Biochemist: The site on our target, a DUF4287 domain-containing protein from Alphaproteobacteria, is mostly helical and mixes small hydrophobic side chains with lysines and carboxylates. A binder has to cover the greasy parts without burying a charge unpartnered. Ours is a nanobody, numbered sequentially along its chain, as the target is.

Target sequence: MPLDLNYLPGIEKKTGKTTKDFVALAVAKGLGDPTIKPGVRIAWLKQDFGLGHGHAMFMAHAIRDALLEGN

Starting nanobody: QVQLVESGGGLVQAGGSLRLSCAASRSREKILGFGWYRQAPGKQRELVADIAGADLTVYADSVKGRFTIARDNAKNTAYLQMNSLKPEDTAVYYCNALILDDSLTFLWGQGTQVTVSS

Backbone model:
């Protein structure tokens, strides 16, 4: 299913970070395997970057999508 | 080593258009995303546009609706189409890319000057 890109500007304004930045951070945290459950990335995004649940869900899926597409 | 080569900058009148290119020098690397940033004299570098994966794009508010980022995976190249240019868009524009080889690396281009005259 396509992601709703309308979340990205809000996430960028809140964190100063793009999806590309979060991909790099996820890999550095050990969360780079595309098969990692979304809940693991969601919890990390909420805890470490203060994202609300909707933003964290969106970004967790965006990270996975970016990792899969780069392969 | 992978290098990013920017091109397409120059001098243009306000209201004009330019298309910047950012090409990766090697075709085998996996590029997870590209970004365009700019820095005007005396200012900090700021995000202009970012693309992750195929089409996960975000734009700075100041360029939304005027600039479009795109990528061509077959050529390992990102583009920034800049329309309705304003003098405030004058800056050195930098490309970066997130590259996956043995490890993740951010690479930066050398920058290309864009000057918009009134």
């Amino acid at each position: 299913m396509p992601l709703d890109l309308n979340y990205l500007p809000g996430i960028e304004k809140k964190t100063g970070k793009t999806t590309k930045d979060f991909v790099a951070l996820a890999v550095a945290k050990g969360l780079g395997d595309p098969t990692i459950k979304p809940g693991v990335r969601i919890a990390w995004l909420k805890q470490d970057f203060g994202l609300g649940h909707g933003h964290a869900m969106f970004m967790a899926h965006a990270i996975r999508d970016a990792l899969l597409e780069g392969n | 080593q992978v290098q990013l080569v920017e091109s397409g900058g120059g001098l243009v009148q306000a209201g004009g258009s330019l298309r910047l290119s950012c090409a990766a020098s090697r075709s085998r690397e996996k590029i997870l995303g590209f970004g365009w940033y700019r820095q005007a004299p005396g200012k900090q570098r700021e995000l202009v546009a970012d693309i992750a994966g195929a089409d996960l794009t975000v734009y700075a508010d100041s360029v939304k609706g005027r600039f479009t980022i795109a990528r061509d995976n077959a050529k390992n190249t990102a583009y920034l189409q800049m329309n309705s240019l304003k003098p405030e868009d004058t800056a050195v524009y930098y490309c970066n890319a997130l590259i996956l080889d043995d490890s993740l690396t951010f690479l930066w281009g050398q920058g290309t000057q864009v000057t918009v005259s009134s």

Structural biologist: Every structure and every effect on binding here comes from computation, with no experiment behind it. In the starting model, the binder's D50 forms a salt bridge with target K20, while CDR3 leucines and a phenylalanine cover the helix running from that lysine to V27. Each step makes one or more replacements in the parent, meaning the best design so far.

Biochemist: Start with G33S, in CDR1. Is it a gain, a loss or neutral for binding?

Structural biologist: A large predicted loss. The binder's G33 only grazes target K20, yet with serine there the model cannot place the nanobody reliably. Glycine may leave necessary room near the lysine, or allow a backbone shape that other residues resist.

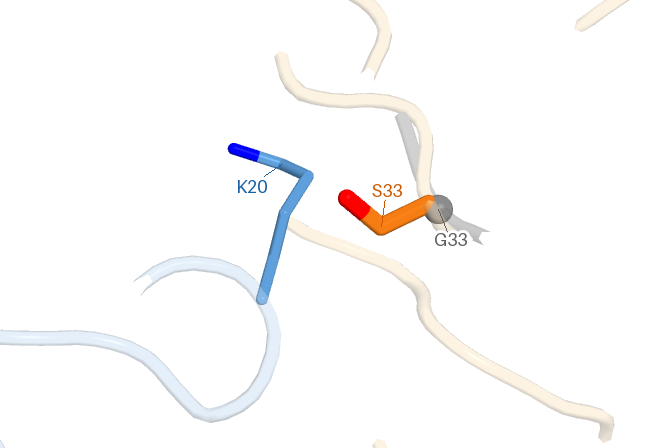
G33S laid onto the parent's pose near target K20, with the old side chain gray, the new one orange and target residues blue. Each close-up shows one of several predicted models, with close polar atoms joined by dashes; the text follows the consensus of the predictions, so the two can differ.

Biochemist: Does G33Q with N96K make the binder stick better?

Structural biologist: No, predicted binding is far worse, with no dependable pose. N96, in CDR3, hydrogen-bonds to target K20 in the parent, and a lysine there would bring like charges together. But position 33 also loses its glycine again, so either replacement could be responsible.

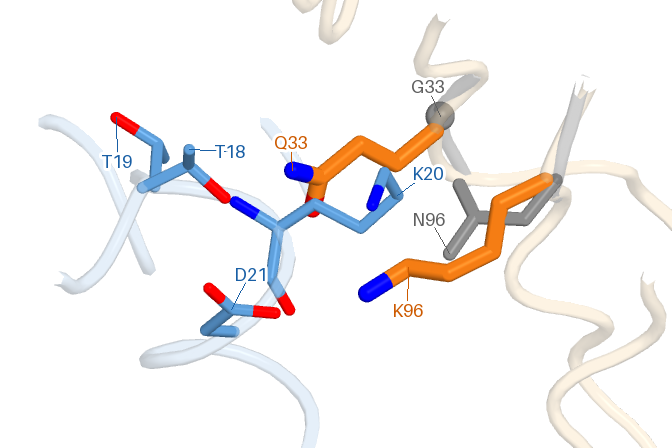
G33Q and N96K on the parent's pose, with target T18, T19, K20 and D21.

Biochemist: What affinity change is expected for G33R with L56S?

Structural biologist: A steep predicted decrease, and the docking becomes uncertain. L56, in CDR2, rests against target A62, and serine offers much less hydrophobic surface. That effect cannot be separated from the arginine's, and every variant so far with a side chain at 33 has fared badly.

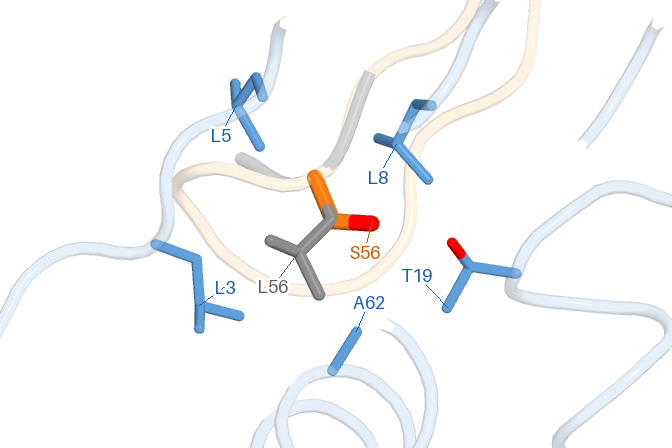
L56S on the parent's pose, with target residues including L8, T19 and A62.

Biochemist: Following F34V, how does the binder compare with the parent?

Structural biologist: It is predicted to bind far better, and becomes the new parent. This CDR1 residue merely brushes target K20, whether phenylalanine or valine, so the differences lie elsewhere. The binder's framework Y37 now hydrogen-bonds to K20, N96 settles against that lysine, and N73 hydrogen-bonds to target E69.

Some contacts go: the binder's K30 loses its hydrogen bond to target N71, D50 its close packing with K20, and A54 its contact with E69. My inference is that the smaller side chain lets its neighbors fit around the lysine more favorably.

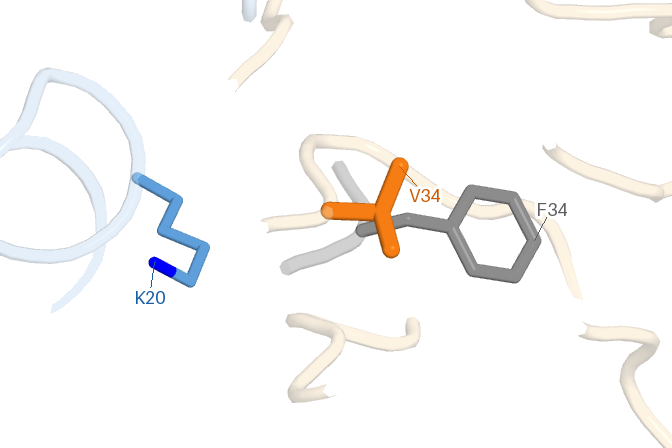
F34V, shown with target K20.

Biochemist: How would you label L98D?

Structural biologist: A heavy loss in the prediction, leaving no trustworthy complex. L98, in CDR3, lies against target K20, V23 and A24. Aspartate might seem a good partner for lysine, but this patch is largely hydrocarbon, and burying a carboxylate there probably costs too much lost hydration.

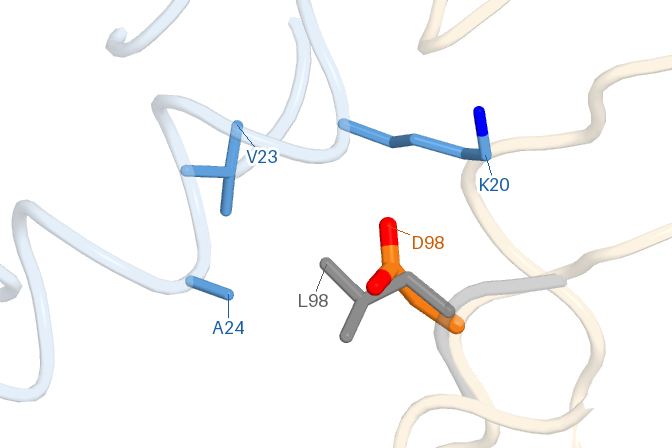
L98D on the parent's pose, with target K20, V23 and A24.

Biochemist: Does L98Y improve binding?

Structural biologist: No, it too is predicted to be much worse, and the pose is unresolved. Tyrosine offers plenty of nonpolar surface, but as a long, flat ring tipped with a hydroxyl. Together with the aspartate result, this suggests that the patch around target V23 suits leucine's size and shape as well as its hydrophobicity.

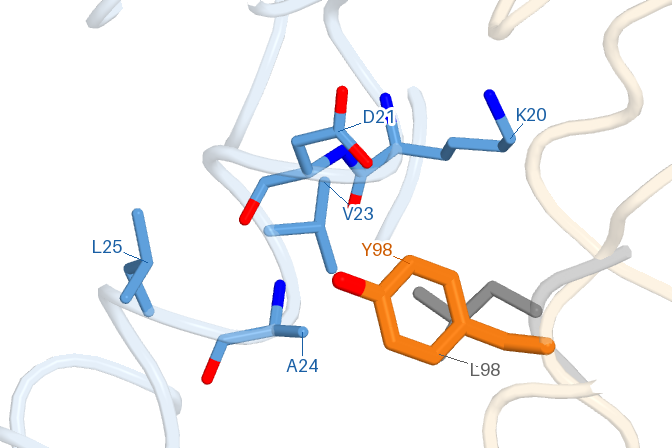
L98Y on the parent's pose, with target residues including K20, V23 and A24.

Biochemist: What should happen to affinity with G53A and L98Y together?

Structural biologist: A sharp computed drop, again without a settled pose. G53, in CDR2, skims target D65, A66 and E69. Since L98Y does this badly alone, we learn only that the alanine does not rescue it.

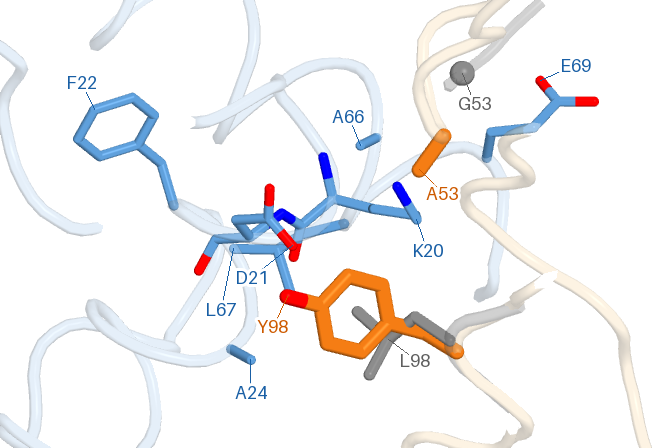
G53A and L98Y on the parent's pose, with target residues including K20, A24, A66 and E69.

Biochemist: How does G35K compare with the parent?

Structural biologist: Its predicted binding is far weaker, and no convincing arrangement emerges. The binder's G35 is another CDR1 glycine in glancing contact with target K20. A lysine would add both bulk and positive charge beside the target's own, and either could disrupt the fit.

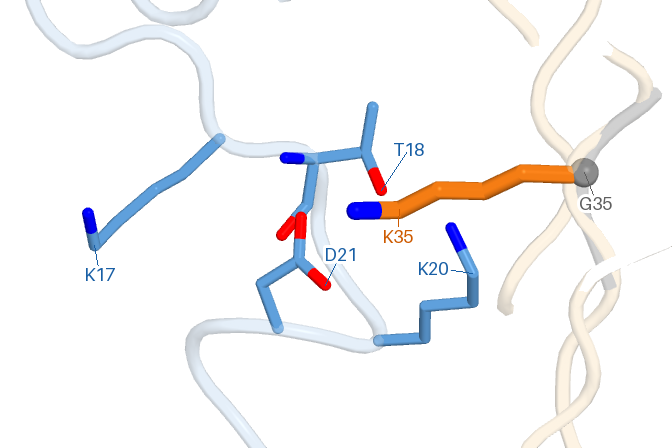
G35K on the parent's pose, with target K17, T18, K20 and D21.

Biochemist: Gain, loss or neutral for F106A?

Structural biologist: A major predicted loss, with the binder's placement in doubt. The ring of F106, in CDR3, covers target K20 and A24. A lysine has a hydrocarbon stem below its charged tip, and an aromatic ring can lie along it. Alanine presumably falls short of that surface.

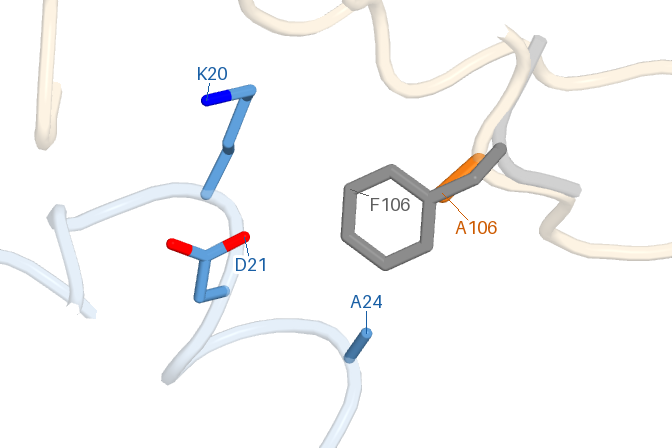
F106A on the parent's pose, with target K20, D21 and A24.

Biochemist: Do L56R and V58I together tighten binding?

Structural biologist: No, the modelled binding is much worse and the pose unreliable. In the parent's CDR2, L56 meets target A62, and V58 meets target L8 and P9. Arginine brings charge to a nonpolar contact, while isoleucine adds a little bulk. I suspect the arginine more, but this pair cannot settle it.

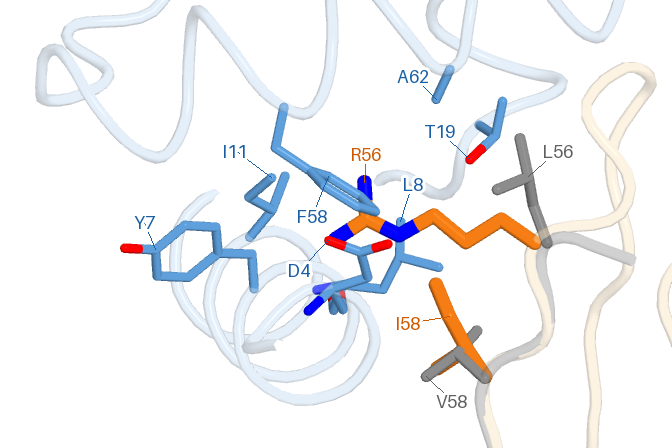
L56R and V58I on the parent's pose, with target residues including L8, F58 and A62.

Biochemist: What is the expected change for K30R with G53S?

Structural biologist: A predicted increase in affinity, so both are carried into the parent. In CDR1, R30 lies against target G70 just as the lysine did, and S53 makes only a light contact with target E69. The clearer shift is at the binder's L56, which leaves target A62 for N6, L8 and F58, while the binder's N73 gives up its hydrogen bond to E69. A better hydrophobic seat for the leucine could explain the gain, but neither replacement can be credited alone.

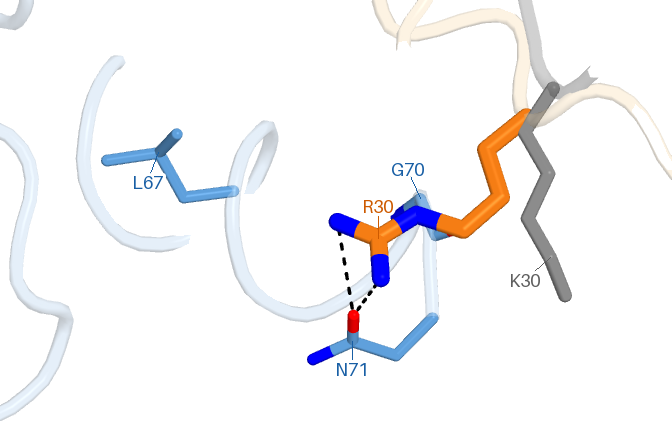
K30R, shown with target L67, G70 and N71.

Biochemist: Following L56Q with F106E, where does the binder stand?

Structural biologist: Far below the parent in predicted binding, with no credible docking. Both replacements turn a hydrophobic contact polar: L56 against target N6, L8 and F58, and F106 against target K20 and A24. The result fits the earlier alanine's suggestion that the ring at 106 matters, though the glutamine's share is unknown.

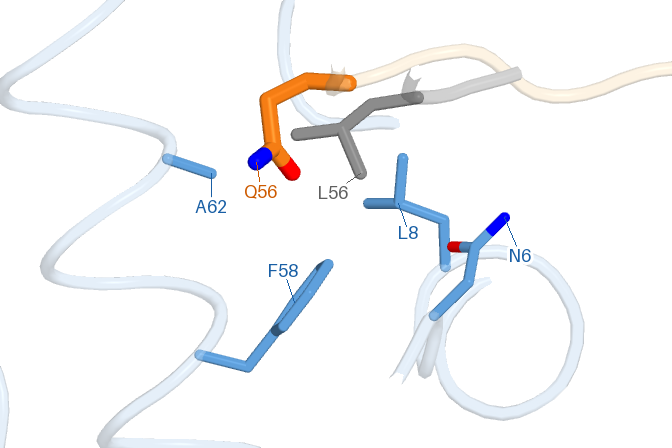
L56Q, shown with target N6, L8, F58 and A62.

Biochemist: How would you classify R30K with L32K?

Structural biologist: As a large computed loss, and the complex is no longer well defined. Both CDR1 residues sit against target G70. Earlier parents carry lysine at 30 and still dock, so suspicion falls on replacing the nonpolar L32 with a charge, although that replacement is not isolated.

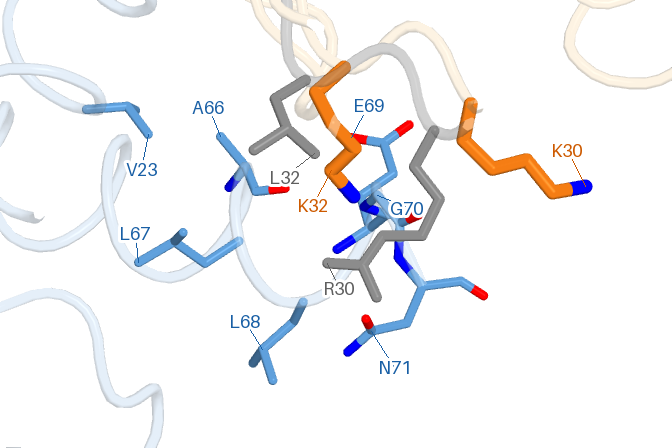
R30K and L32K on the parent's pose, with target residues including L67, G70 and N71.

Biochemist: Does R30Y help the binder hold on?

Structural biologist: No, the prediction is far worse and gives no firm pose. Arginine and lysine at 30 can both lie against target G70, at the end of a helix. Their flexibility or positive charge may suit that spot better than a rigid ring does, but the contacts do not say which.

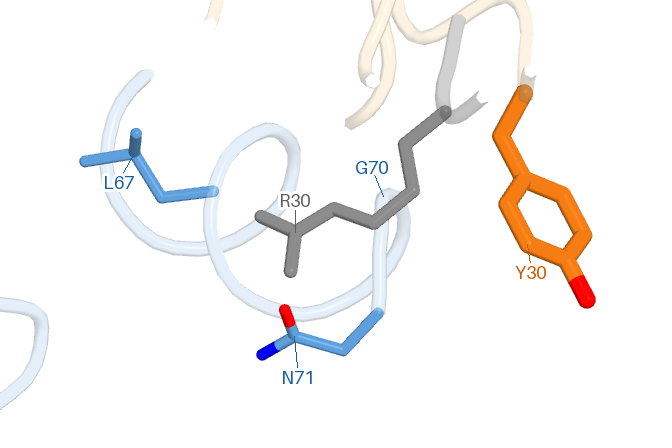
R30Y on the parent's pose, with target L67, G70 and N71.

Biochemist: What affinity change do you expect from I31L with T57D?

Structural biologist: A large predicted decrease, with the binder's position left uncertain. I31, in CDR1, has no lasting contact with the target. T57, in CDR2, hydrogen-bonds to target N6 through its backbone, which aspartate could in principle do too. The contacts do not explain this result, though either replacement might alter a loop's shape.

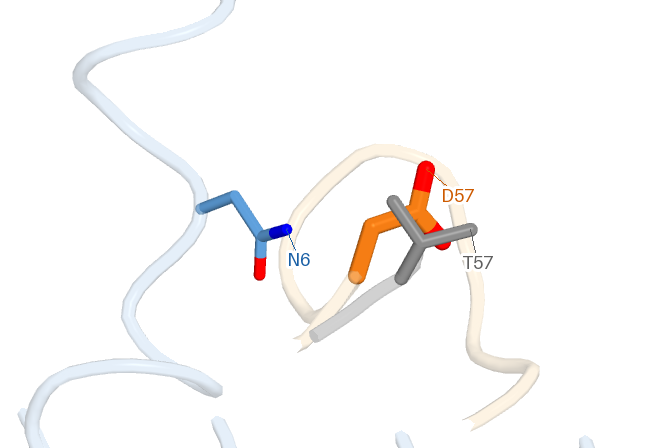
T57D on the parent's pose, with target N6.

Biochemist: And how does I31P compare with the parent?

Structural biologist: It is predicted to bind much more poorly, and cannot be placed with confidence. There is no steady target contact to lose at 31. Proline restricts the backbone and removes an amide hydrogen, so it may distort the stretch that presents the binder's R30 and L32 to target G70.

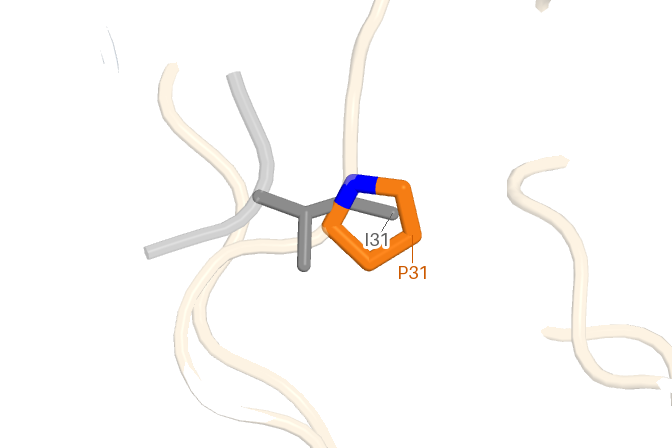
I31P on the parent's pose, with no target residue close enough to be drawn.

Biochemist: Is A54R a gain, a loss or neutral?

Structural biologist: A predicted gain, and it joins the parent. The alanine, in CDR2, has no persistent target contact by this stage, whereas arginine reaches target D65 and forms a salt bridge. Next door, the binder's S53 gains hydrogen bonds to target E69 and the backbone of A66, and framework R71 pairs with E69. A long, positive side chain seems to suit this acidic helix face and may steady the surrounding polar contacts.

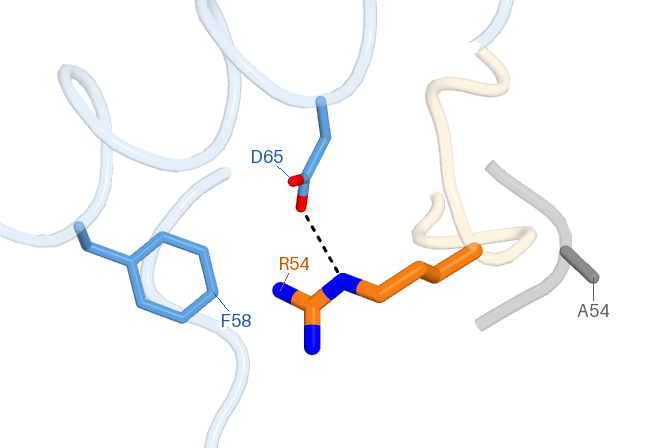
A54R, shown with target F58 and D65.

Biochemist: Does V58L make it stick better?

Structural biologist: No, predicted binding stays roughly where it was, and the parent keeps valine. Either side chain lies against target L8, P9 and E12. The binder's S53 and R54 nestle against target A66 and D65 respectively, while L56 loses touch with target N6. The position apparently has room for the extra carbon without profiting from it.

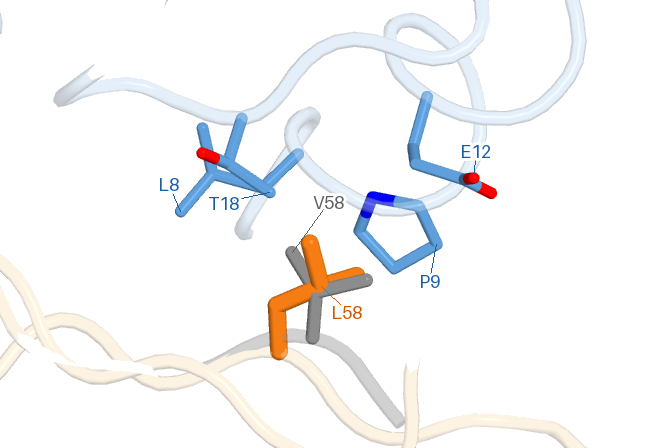
V58L, shown with target L8, P9, E12 and T18.

Biochemist: What is the expected effect of N96D on affinity?

Structural biologist: A severe predicted decrease, with no reliable binding pose. The binder's N96 sits against target K20, so an acid looks attractive. However, that lysine already has the binder's D50 as a partner, and a second carboxylate might repel the first or be costly to bury. The earlier variant with lysine at 96 also fared badly, which is compatible with a preference for neutrality, although it carried G33Q too.

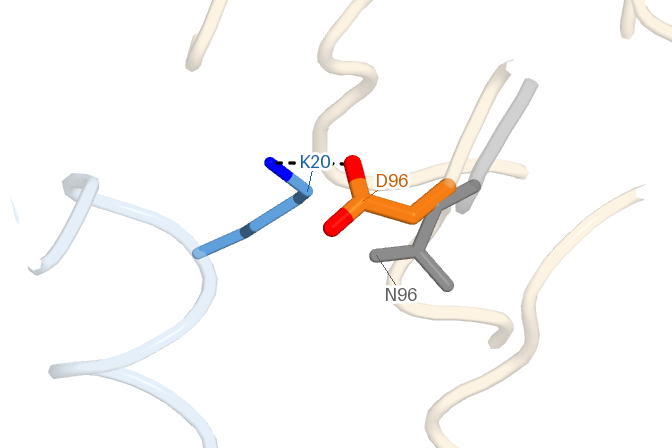
N96D on the parent's pose, with target K20.

Biochemist: Which design comes out best overall?

Structural biologist: The one carrying K30R, F34V, G53S and A54R. It is predicted to bind far better than the starting nanobody, and its interface is modelled with confidence.

Final nanobody: QVQLVESGGGLVQAGGSLRLSCAASRSRERILGVGWYRQAPGKQRELVADIASRDLTVYADSVKGRFTIARDNAKNTAYLQMNSLKPEDTAVYYCNALILDDSLTFLWGQGTQVTVSS

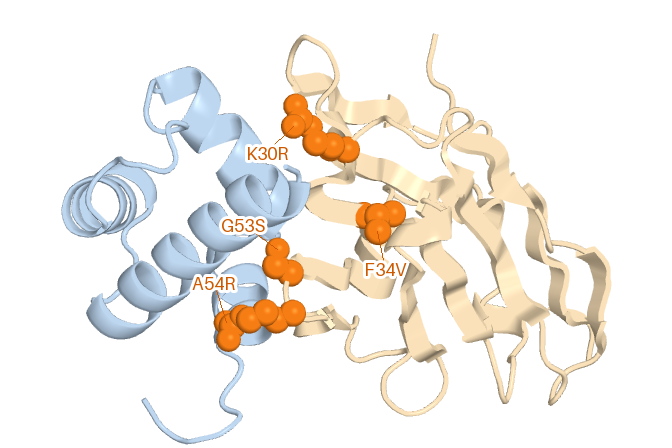
The whole final complex, with the target pale blue, the binder pale orange and side chains that differ from the start as orange spheres.

Biochemist: So what does this target want from a binder?

Structural biologist: The predictions favor a close fit around target K20. The binder supplies a carboxylate at D50, a hydrogen bond from Y37 and a neutral neighbor at N96, with glycines at 33 and 35 and valine preferred to phenylalanine at 34. Leucine at 98 and an aromatic ring at 106 cover the lysine and the nearby V23 and A24, with L104 extending the contact to V27.

Around target L8, P9 and F58, the models favor nonpolar side chains: leucine at binder position 56, though it is never varied alone, and valine or leucine at 58. The acidic face at target D65 and E69 suits the binder's R54 and R71, with hydrogen bonds from S53. The binder's R30 and L32 cover target G70, while framework L47 meets target E12 and T18, and D61 pairs with target K13.

The predictions argue against crowding K20, adding further charges beside it, trading the hydrophobic contacts for polar ones, or putting tyrosine at binder position 30 or 98 or proline at 31. Added charge looks most useful where it can reach an opposite charge that lacks a partner, as R54 does.